Substitutions in an antibody Fv against an archaeal nucleotidyltransferase

The target was a nucleotidyltransferase, or possibly one domain of it, from Thermoplasmata archaeon HGW-Thermoplasmata-1: MDTHALIKIKEFKKELEDANVDPDRVVFFGSRTTDNYRDDSDIDLLVVSKKFRGVNVLKRGVMLYKHWNLDYPVDFICLTPEEFNERKNRFSIVSEALVAGVVV

The starting binder was an antibody Fv, numbered sequentially along each chain: VH: EVQLLESGGGLVQPGGSLRLSCAASGITSMDRIFFYWVRQAPGKGLEWIGSIIYYLGIVTYYADSAKGRFTISRDNSKNTLYLQMNSLRAEDTAVYYCARFEPRGPTSSWLWGQGTLVTVSS VL: DIQMTQSPSSLSASVGDRVTITCQASESVSRYYLAWYQQKPGKAPKLLIYRASNLQSGVPSRFSGSGSGTDFTLTISSLQPEDFATYYCQQDNSGPDTKLTFGGGTKVEIK

The two are predicted to dock like this:
Amino acid sequence: MDTHALIKIKEFKKELEDANVDPDRVVFFGSRTTDNYRDDSDIDLLVVSKKFRGVNVLKRGVMLYKHWNLDYPVDFICLTPEEFNERKNRFSIVSEALVAGVVV
Amino acid sequence: EVQLLESGGGLVQPGGSLRLSCAASGITSMDRIFFYWVRQAPGKGLEWIGSIIYYLGIVTYYADSAKGRFTISRDNSKNTLYLQMNSLRAEDTAVYYCARFEPRGPTSSWLWGQGTLVTVSS
Amino acid sequence: DIQMTQSPSSLSASVGDRVTITCQASESVSRYYLAWYQQKPGKAPKLLIYRASNLQSGVPSRFSGSGSGTDFTLTISSLQPEDFATYYCQQDNSGPDTKLTFGGGTKVEIK
Repeated sequence: MDTHALIKIKEFKKELEDANVDPDRVVFFGSRTTDNYRDDSDIDLLVVSKKFRGVNVLKRGVMLYKHWNLDYPVDFICLTPEEFNERKNRFSIVSEALVAGVVV
Repeated sequence: EVQLLESGGGLVQPGGSLRLSCAASGITSMDRIFFYWVRQAPGKGLEWIGSIIYYLGIVTYYADSAKGRFTISRDNSKNTLYLQMNSLRAEDTAVYYCARFEPRGPTSSWLWGQGTLVTVSS
Repeated sequence: DIQMTQSPSSLSASVGDRVTITCQASESVSRYYLAWYQQKPGKAPKLLIYRASNLQSGVPSRFSGSGSGTDFTLTISSLQPEDFATYYCQQDNSGPDTKLTFGGGTKVEIK
């Protein structure tokens, strides 16, 4: 587990709250949550917010990326609460992130 | 050192068109960098025109004053940002600046070009 | 859209004076996106302060920024001759649309 990244992700979640992105849930997943990661590995985040309703997928990622001041590469999965609830109960990247990831 | 240089300004008649360029030097890619067009009419304040970023695809944003008439694009192979302006009006007379914002890293940095003057007059 | 109301619109001051310029947002704004610029006639805006209070490299320490929520302040502790310019606040946190908005500017003139 990359514990330095986790600390920075907690700060990022607070920044999203301050910016009215309303992050209902942030899940840190992927290789940096294991012992098997490279220095150049991405931070993988699942973010759930009602603010994504009516917003296309590319613009959702940009909403989050504008707050990303960490020097890590990052990949976002951006879902509305409805999309999250639909996907969490079946085999998907969402359900795998919930099993193996860390709720922030 | 990153630098931005606008070009393409000049005198144009109402109803005409003009394309502005913003050449970014000192970077390897425009990807994951926010780019902006901002204008300033003579004696007035700063007005945002629009933005572009490539993150996982190209995303653009436009001010109401620009929507439907102006188009922002880029050529990543030339590290160049464009503003295509159509149906120009006298109130579009301004100095046009490009600006950029890099969110990643220990220091976020805003950078502005020197501006290019567009005059819309008969 | 977030409206940025900057006060005063102009002021006259003497060299050595303490100058305070305020910017009020129509709704709460993250400090992360709040910036201050200086602009001289015929020149591009120059970044002074980013993230509400961080001094940009090469900017004199007499400039400082503070504030949070809706109320932000730029202070010049001891005005110098080169500080006569127009000052703008900026934010780029307008929800999902990611728009820049600028204050109306404050012109600082020699008394």

The site centered on a helical stretch of the target from Leu58 to His67. The heavy chain covered its hydrophobic patch around Val62 and Tyr65, together with Phe76 on a nearby strand. The light chain met target Lys66 and His67 and reached across to Glu15 and Ala19. All structures and effects on binding below were computed, and none was measured. Each design was made from the best one so far, called the parent.

The first design carried light S28N in CDR-L1, where the serine had only grazed target Asn20. Predicted affinity after the substitution was essentially unchanged, and the parent was kept. Light Asn28 hydrogen-bonded to Asn20 through its backbone, which requires no particular side chain. Elsewhere, heavy Tyr55 gained contact with target Val62 and lost its hydrogen bond to Val74.

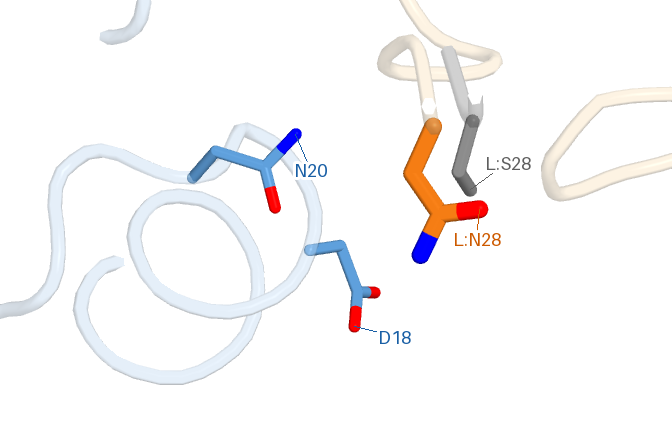
Light S28N is shown near target Asp18 and Asn20, with the old side chain gray, the new one orange and target residues blue. Throughout, dashed lines are the polar contacts of just the one model drawn; the text follows the consensus of the predictions, so the two can differ.

Heavy R32K/Y55F/F101Y altered all three heavy CDRs. Arg32 had rested on target Tyr65 and bonded to it through the backbone. Tyr55 had lain against target Gly61, Tyr65 and Phe76 while hydrogen-bonding to the Val74 backbone, and Phe101 had brushed target Lys66. With these substitutions in place, modelled binding was stronger, and the design became the parent. Lys32 kept the arginine's contacts, Phe55 traded the Val74 hydrogen bond for packing, and Tyr101 made no lasting contact. A ring with no hydroxyl to bury may have suited this hydrophobic patch, but no substitution was tested alone.

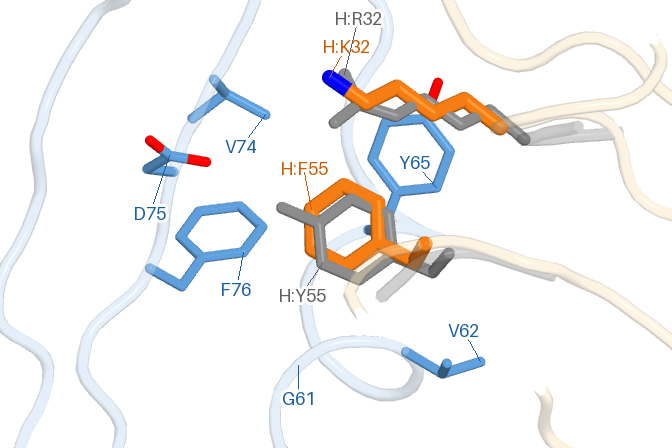
Heavy Y55F and R32K are shown with target Gly61, Val62, Tyr65, Val74, Asp75 and Phe76.

Light G95R replaced a CDR-L3 glycine that had skimmed target Met63. Following the substitution, the binder was predicted to bind less tightly, so glycine stayed. Arg95 found no steady partner on the target. The loop may have needed the backbone freedom or small size of glycine.

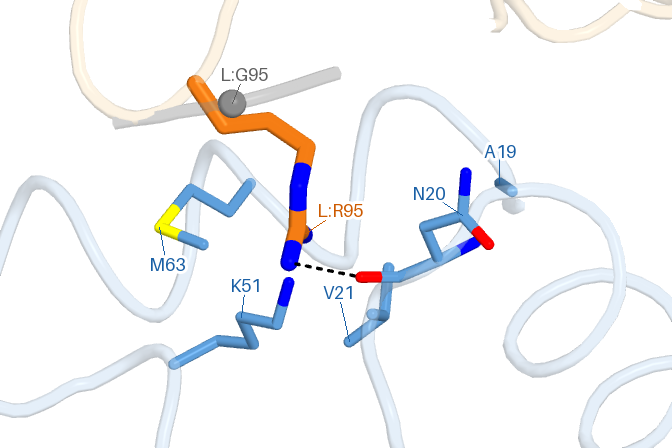
Light G95R is shown with target Ala19, Asn20, Val21, Lys51 and Met63.

Heavy L56E/R104P came next. Leu56 had lightly touched target Leu58, Asp75 and Phe76, while Arg104 had leaned on target Tyr65 and formed a salt bridge with Asp71. According to the model, the pair probably did not alter affinity, and it was not carried forward. Glu56 sat near the like charge of target Asp75, Pro104 met target Asn69, and light Pro96 left target Met63. The contacts did not explain why losing a salt bridge and adding a likely repulsion had so little effect.

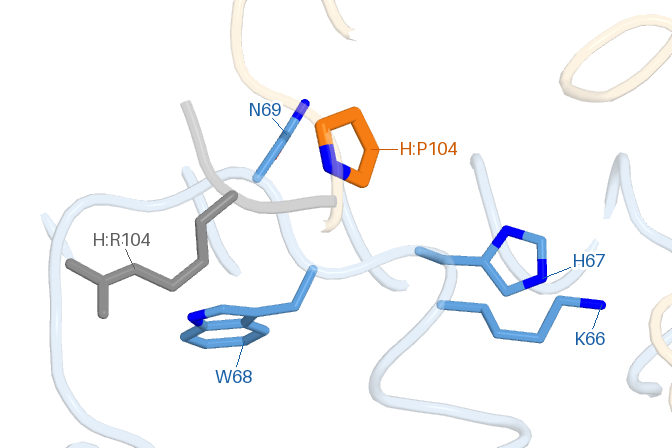
Heavy R104P is shown with target Lys66, His67, Trp68 and Asn69, the old binder laid onto the new pose.

Light Y33I replaced a CDR-L1 tyrosine that had pressed against target Lys66 and His67 and hydrogen-bonded to their backbone. This design outperformed the parent in predicted binding and took its place. Ile33 kept only the packing against His67, but contacts appeared elsewhere: light Ser30 hydrogen-bonded to target His67, light Arg31 formed a salt bridge with target Glu15, and heavy Pro103 reached target Trp68. The smaller side chain plausibly let the surrounding loops settle closer, outweighing the bonds it gave up.

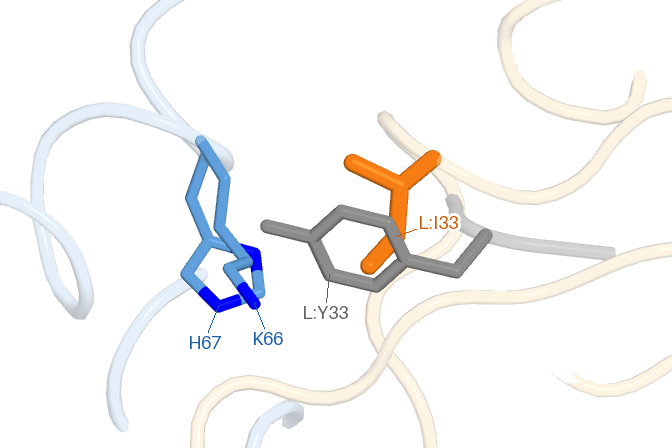
Light Y33I is shown with target Lys66 and His67.

Light R51I changed a CDR-L2 arginine that had lain against target Asn69. Predicted affinity afterward was sharply reduced, and the parent stood. The model could not place the variant reliably, so no new contacts could be read. A short, branched hydrocarbon was probably a poor match for this polar part of the site.

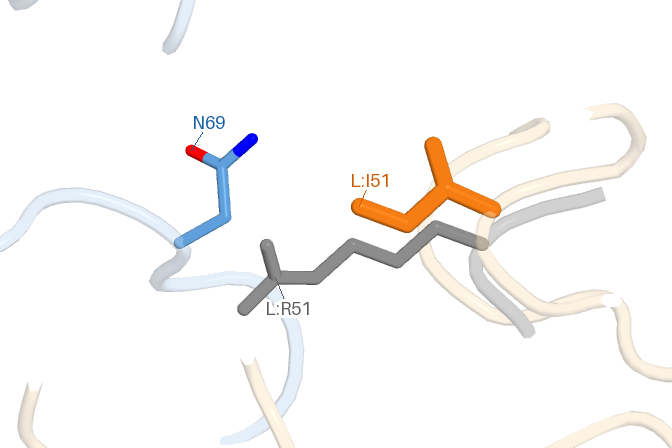
Light R51I is shown on the parent's pose beside target Asn69.

Heavy V59R changed a CDR-H2 valine nestled among target Leu58, Lys59 and Val62. With arginine in place, computed binding was far weaker than for the parent, and the design was dropped. No dependable complex emerged. The long, positive side chain likely crowded a snug hydrophobic contact and brought like charge toward target Lys59.

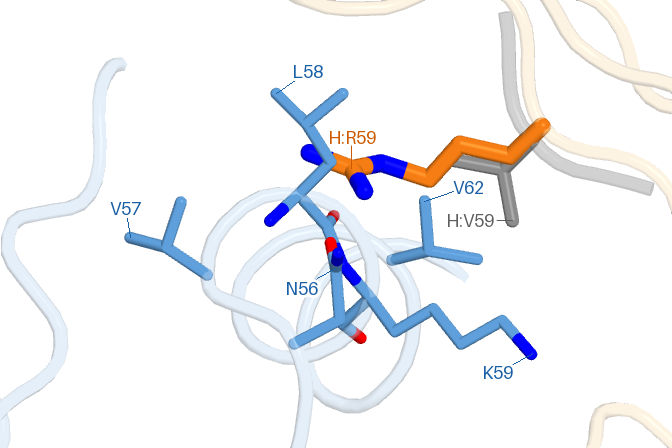
Heavy V59R is shown on the parent's pose with target Leu58, Lys59, Val62 and their neighbors.

Heavy F34Y added a hydroxyl to a CDR-H1 ring that had sat against target Val62, Tyr65 and Lys66. Following this substitution, the binder was expected to bind much less tightly, and phenylalanine was retained. The variant's position on the target was uncertain. The ring tip may have had neither room nor a hydrogen-bonding partner for the extra oxygen.

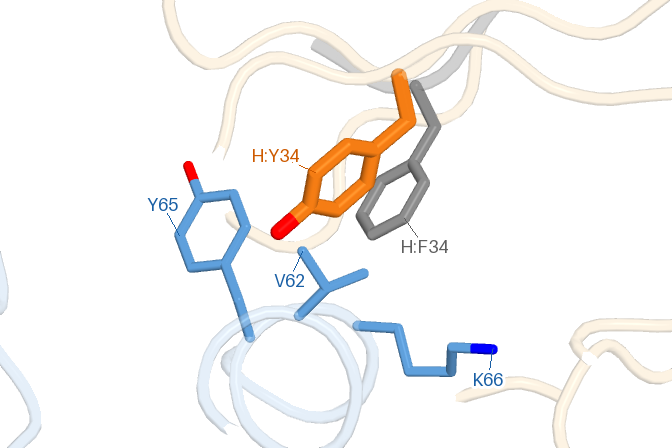
Heavy F34Y is shown on the parent's pose with target Val62, Tyr65 and Lys66.

Another design combined heavy R104K with light D92Y/G95R. Heavy Arg104 had paired with target Asp71 and lain along Tyr72 and Pro73. Light Asp92 had formed a salt bridge with target Lys66, and light Gly95 had grazed target Met63. By the model's estimate, the set probably lowered affinity a great deal, and it was discarded. No trustworthy arrangement was found. Removing the acidic partner of Lys66 may have compounded the cost already seen for G95R, though the shares could not be separated.

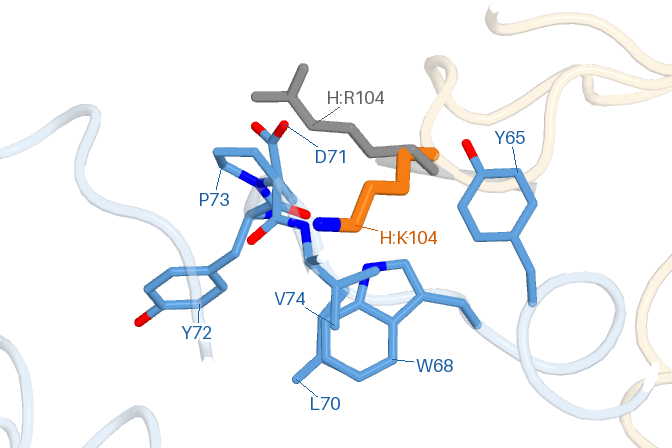
Heavy R104K is shown on the parent's pose with target residues including Asp71, Tyr72 and Pro73.

Heavy Y101L replaced a CDR-H3 tyrosine that had only just reached target Lys66. The design underperformed the parent in predicted binding and was set aside. Leu101 made no steady target contact. Heavy Pro103 lost target Trp68 and heavy Arg104 lost target Tyr72 and Pro73, although light Arg51 gained a salt bridge to target Glu15. An aromatic ring here may have braced the loop so that its neighbors could reach the target.

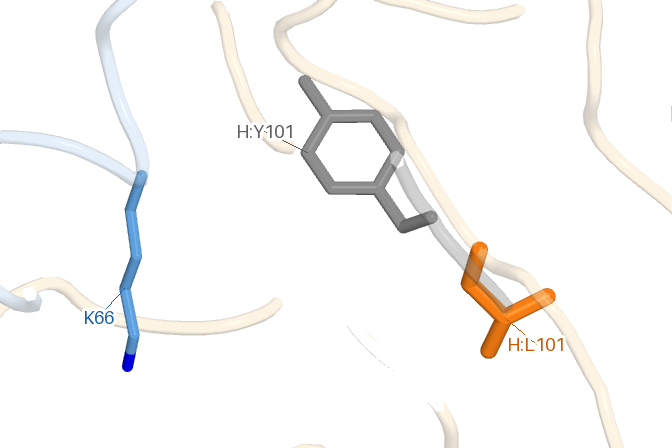
Heavy Y101L is shown with target Lys66.

Light Y32E replaced a CDR-L1 tyrosine that had contacted target Glu15, His67 and Asn69, with a hydrogen bond to Asn69. Modelled affinity after the substitution was greatly reduced, so tyrosine stayed. Glu32 held no lasting contact and the binder shifted, parting heavy Pro103 from target Trp68 and light Arg31 from target Glu15. Loss of the ring and repulsion from Glu15 were both plausible causes.

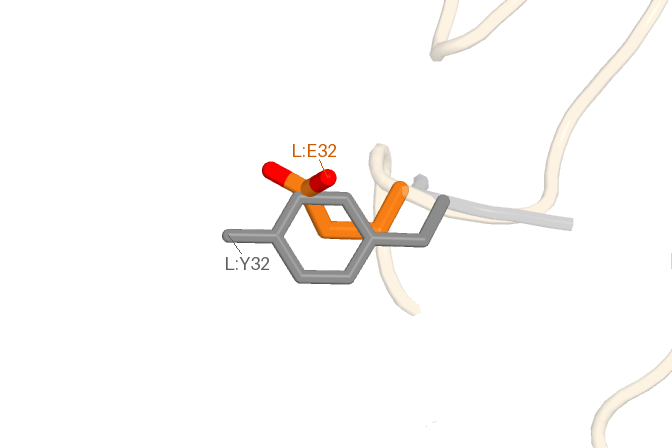
Light Y32E is shown with the old binder laid onto the new pose and no target residue near enough to draw.

Heavy D31N/G105N changed Asp31 in CDR-H1, which had made no steady contact, and Gly105 in CDR-H3, which had brushed target Asp71. With both in place, predicted binding was stronger, and this design became the parent. Neither asparagine engaged the target consistently, so the contacts did not explain the gain. Removing a negative charge or altering a loop's preferred shape might have contributed.

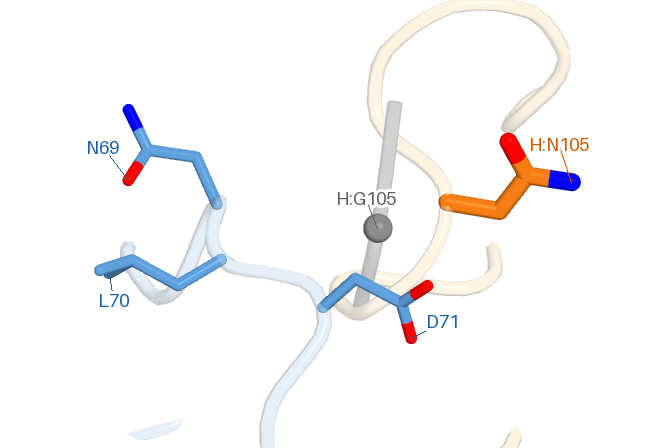
Heavy G105N is shown with target Asn69, Leu70 and Asp71.

Heavy I53L/R104Y was then combined with light S30L. Heavy Ile53 had rested on target Val62 and Tyr65, and light Ser30 on target Ala19. Heavy Arg104 had paired with target Asp71, lain along Tyr72 and Pro73, and hydrogen-bonded to the Tyr72 backbone. Following these substitutions, the binder was predicted to bind far less tightly, and none was kept. The complex could not be modelled with confidence. Altered branching in the hydrophobic center, the lost charge pair or added bulk near Ala19 could each have been responsible.

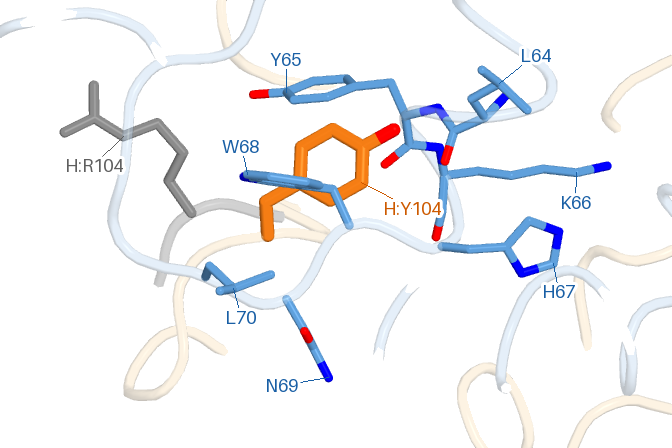
Heavy R104Y is shown on the parent's pose with target Leu64 through Leu70.

Heavy R104A/P106H was paired with light R51H. Heavy Arg104 had held the same contacts with target Asp71, Tyr72 and Pro73, and heavy Pro106 had skimmed target Asn69. Light Arg51 had touched Asn69 and formed a salt bridge with target Glu15. Per the model, the set probably cut affinity severely, and the parent remained. No reliable binding geometry was obtained. Removing both arginines from their acidic partners was a possible cause, though the proline substitution could also have reshaped CDR-H3.

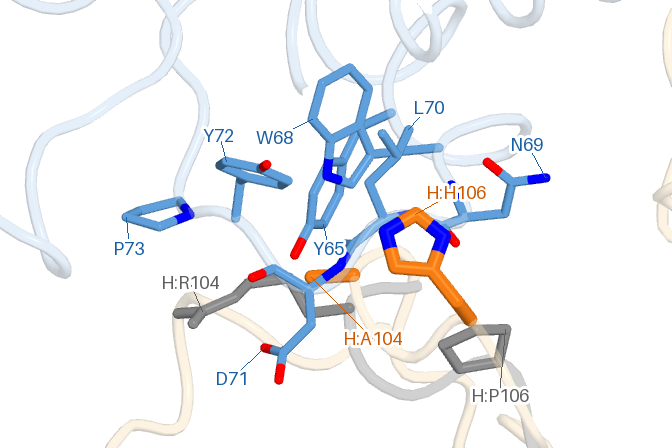
Heavy R104A/P106H is shown on the parent's pose with target Tyr65 and Trp68 through Pro73.

Light N93A shortened a CDR-L3 residue that had made glancing contact with target Lys66. The design roughly matched the parent in computed binding and was not adopted. The Ala93 backbone hydrogen-bonded to Lys66 while light Thr98 lost its bond to that lysine, which suggested an even exchange of partners.

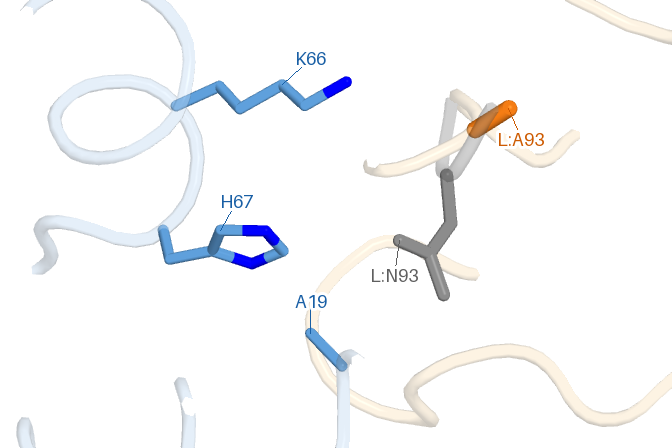
Light N93A is shown with target Ala19, Lys66 and His67.

Light D97E lengthened a CDR-L3 acid that had scarcely reached target Lys59. Predicted affinity after the substitution was about the same, and aspartate stayed. Glu97 formed a salt bridge with Lys59, but heavy Val59 lost contact with target Val62. The changes may have cancelled, and salt bridges open to water often add little.

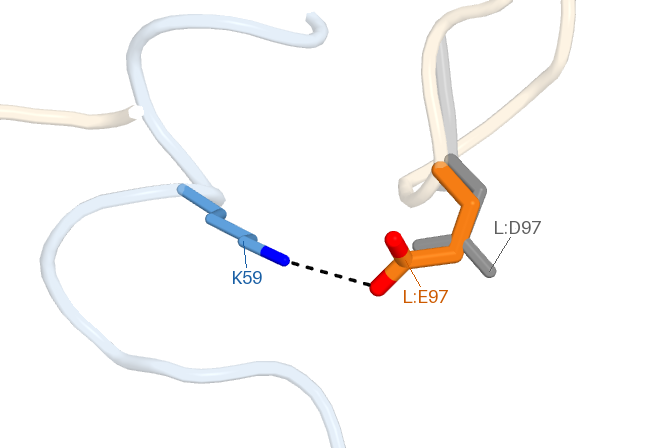
Light D97E is shown with target Lys59.

Heavy F55L was combined with light T98K. Heavy Phe55 had covered target Gly61, Tyr65 and Phe76, and light Thr98 had hydrogen-bonded to target Lys66. With the pair in place, modelled binding was much weaker than for the parent, and the design was rejected. Its placement was too uncertain to assign contacts. Leucine may have filled the aromatic patch poorly, and the new lysine may have repelled Lys66, but neither was tested alone.

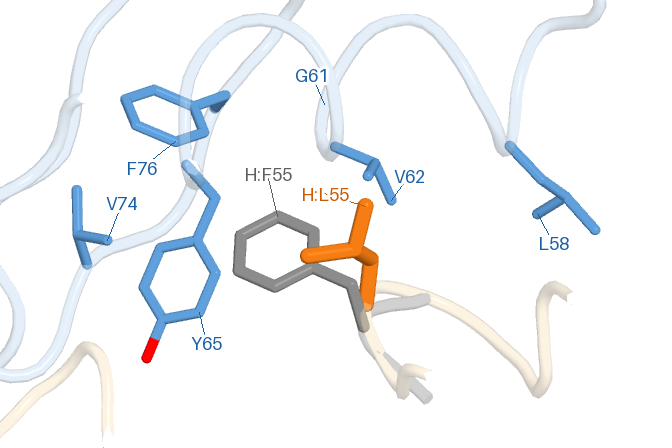
Heavy F55L is shown on the parent's pose with target residues including Gly61, Tyr65 and Phe76.

The best design overall carried heavy D31N/R32K/Y55F/F101Y/G105N and light Y33I. It was predicted to bind far better than the starting Fv, through a confidently modelled interface.

Its sequence was: VH: EVQLLESGGGLVQPGGSLRLSCAASGITSMNKIFFYWVRQAPGKGLEWIGSIIYFLGIVTYYADSAKGRFTISRDNSKNTLYLQMNSLRAEDTAVYYCARYEPRNPTSSWLWGQGTLVTVSS VL: DIQMTQSPSSLSASVGDRVTITCQASESVSRYILAWYQQKPGKAPKLLIYRASNLQSGVPSRFSGSGSGTDFTLTISSLQPEDFATYYCQQDNSGPDTKLTFGGGTKVEIK

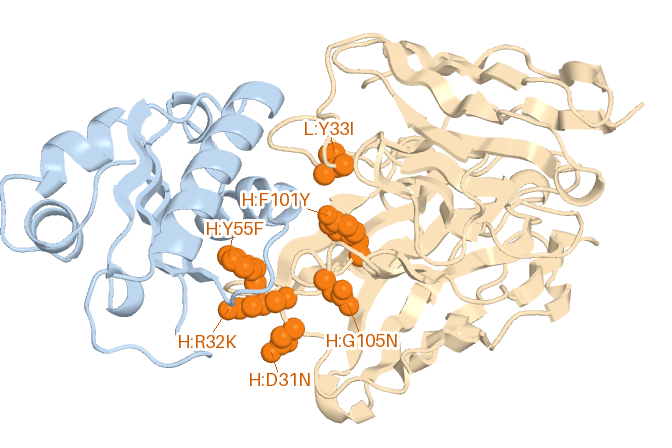
The whole final complex is shown with the target pale blue, the binder pale orange and side chains that differ from the start as orange spheres.

Overall, the predictions favored a closely fitted hydrophobic cover over target Val62, Tyr65 and their neighbors. This came from phenylalanines at heavy 34 and 55 and branched aliphatic residues at heavy 53 and 59, flanked by heavy Tyr61 and Pro103. Around it they favored complementary polar groups: heavy Lys32 faced target Asp75, heavy Arg104 faced target Asp71, and light Arg51 faced target Glu15, while light Thr98 and the light Gly95 backbone bonded to target Lys66. Heavy Arg104 did not appear indispensable, since a design with proline there matched its parent. The predictions also preferred isoleucine to tyrosine at light 33, and favored keeping tyrosine at light 32, an aromatic ring at heavy 101 and glycine at light 95. They argued most strongly against a hydroxyl at heavy 34, a bulky positive charge at heavy 59, an acid at light 32 and a short hydrophobic side chain at light 51.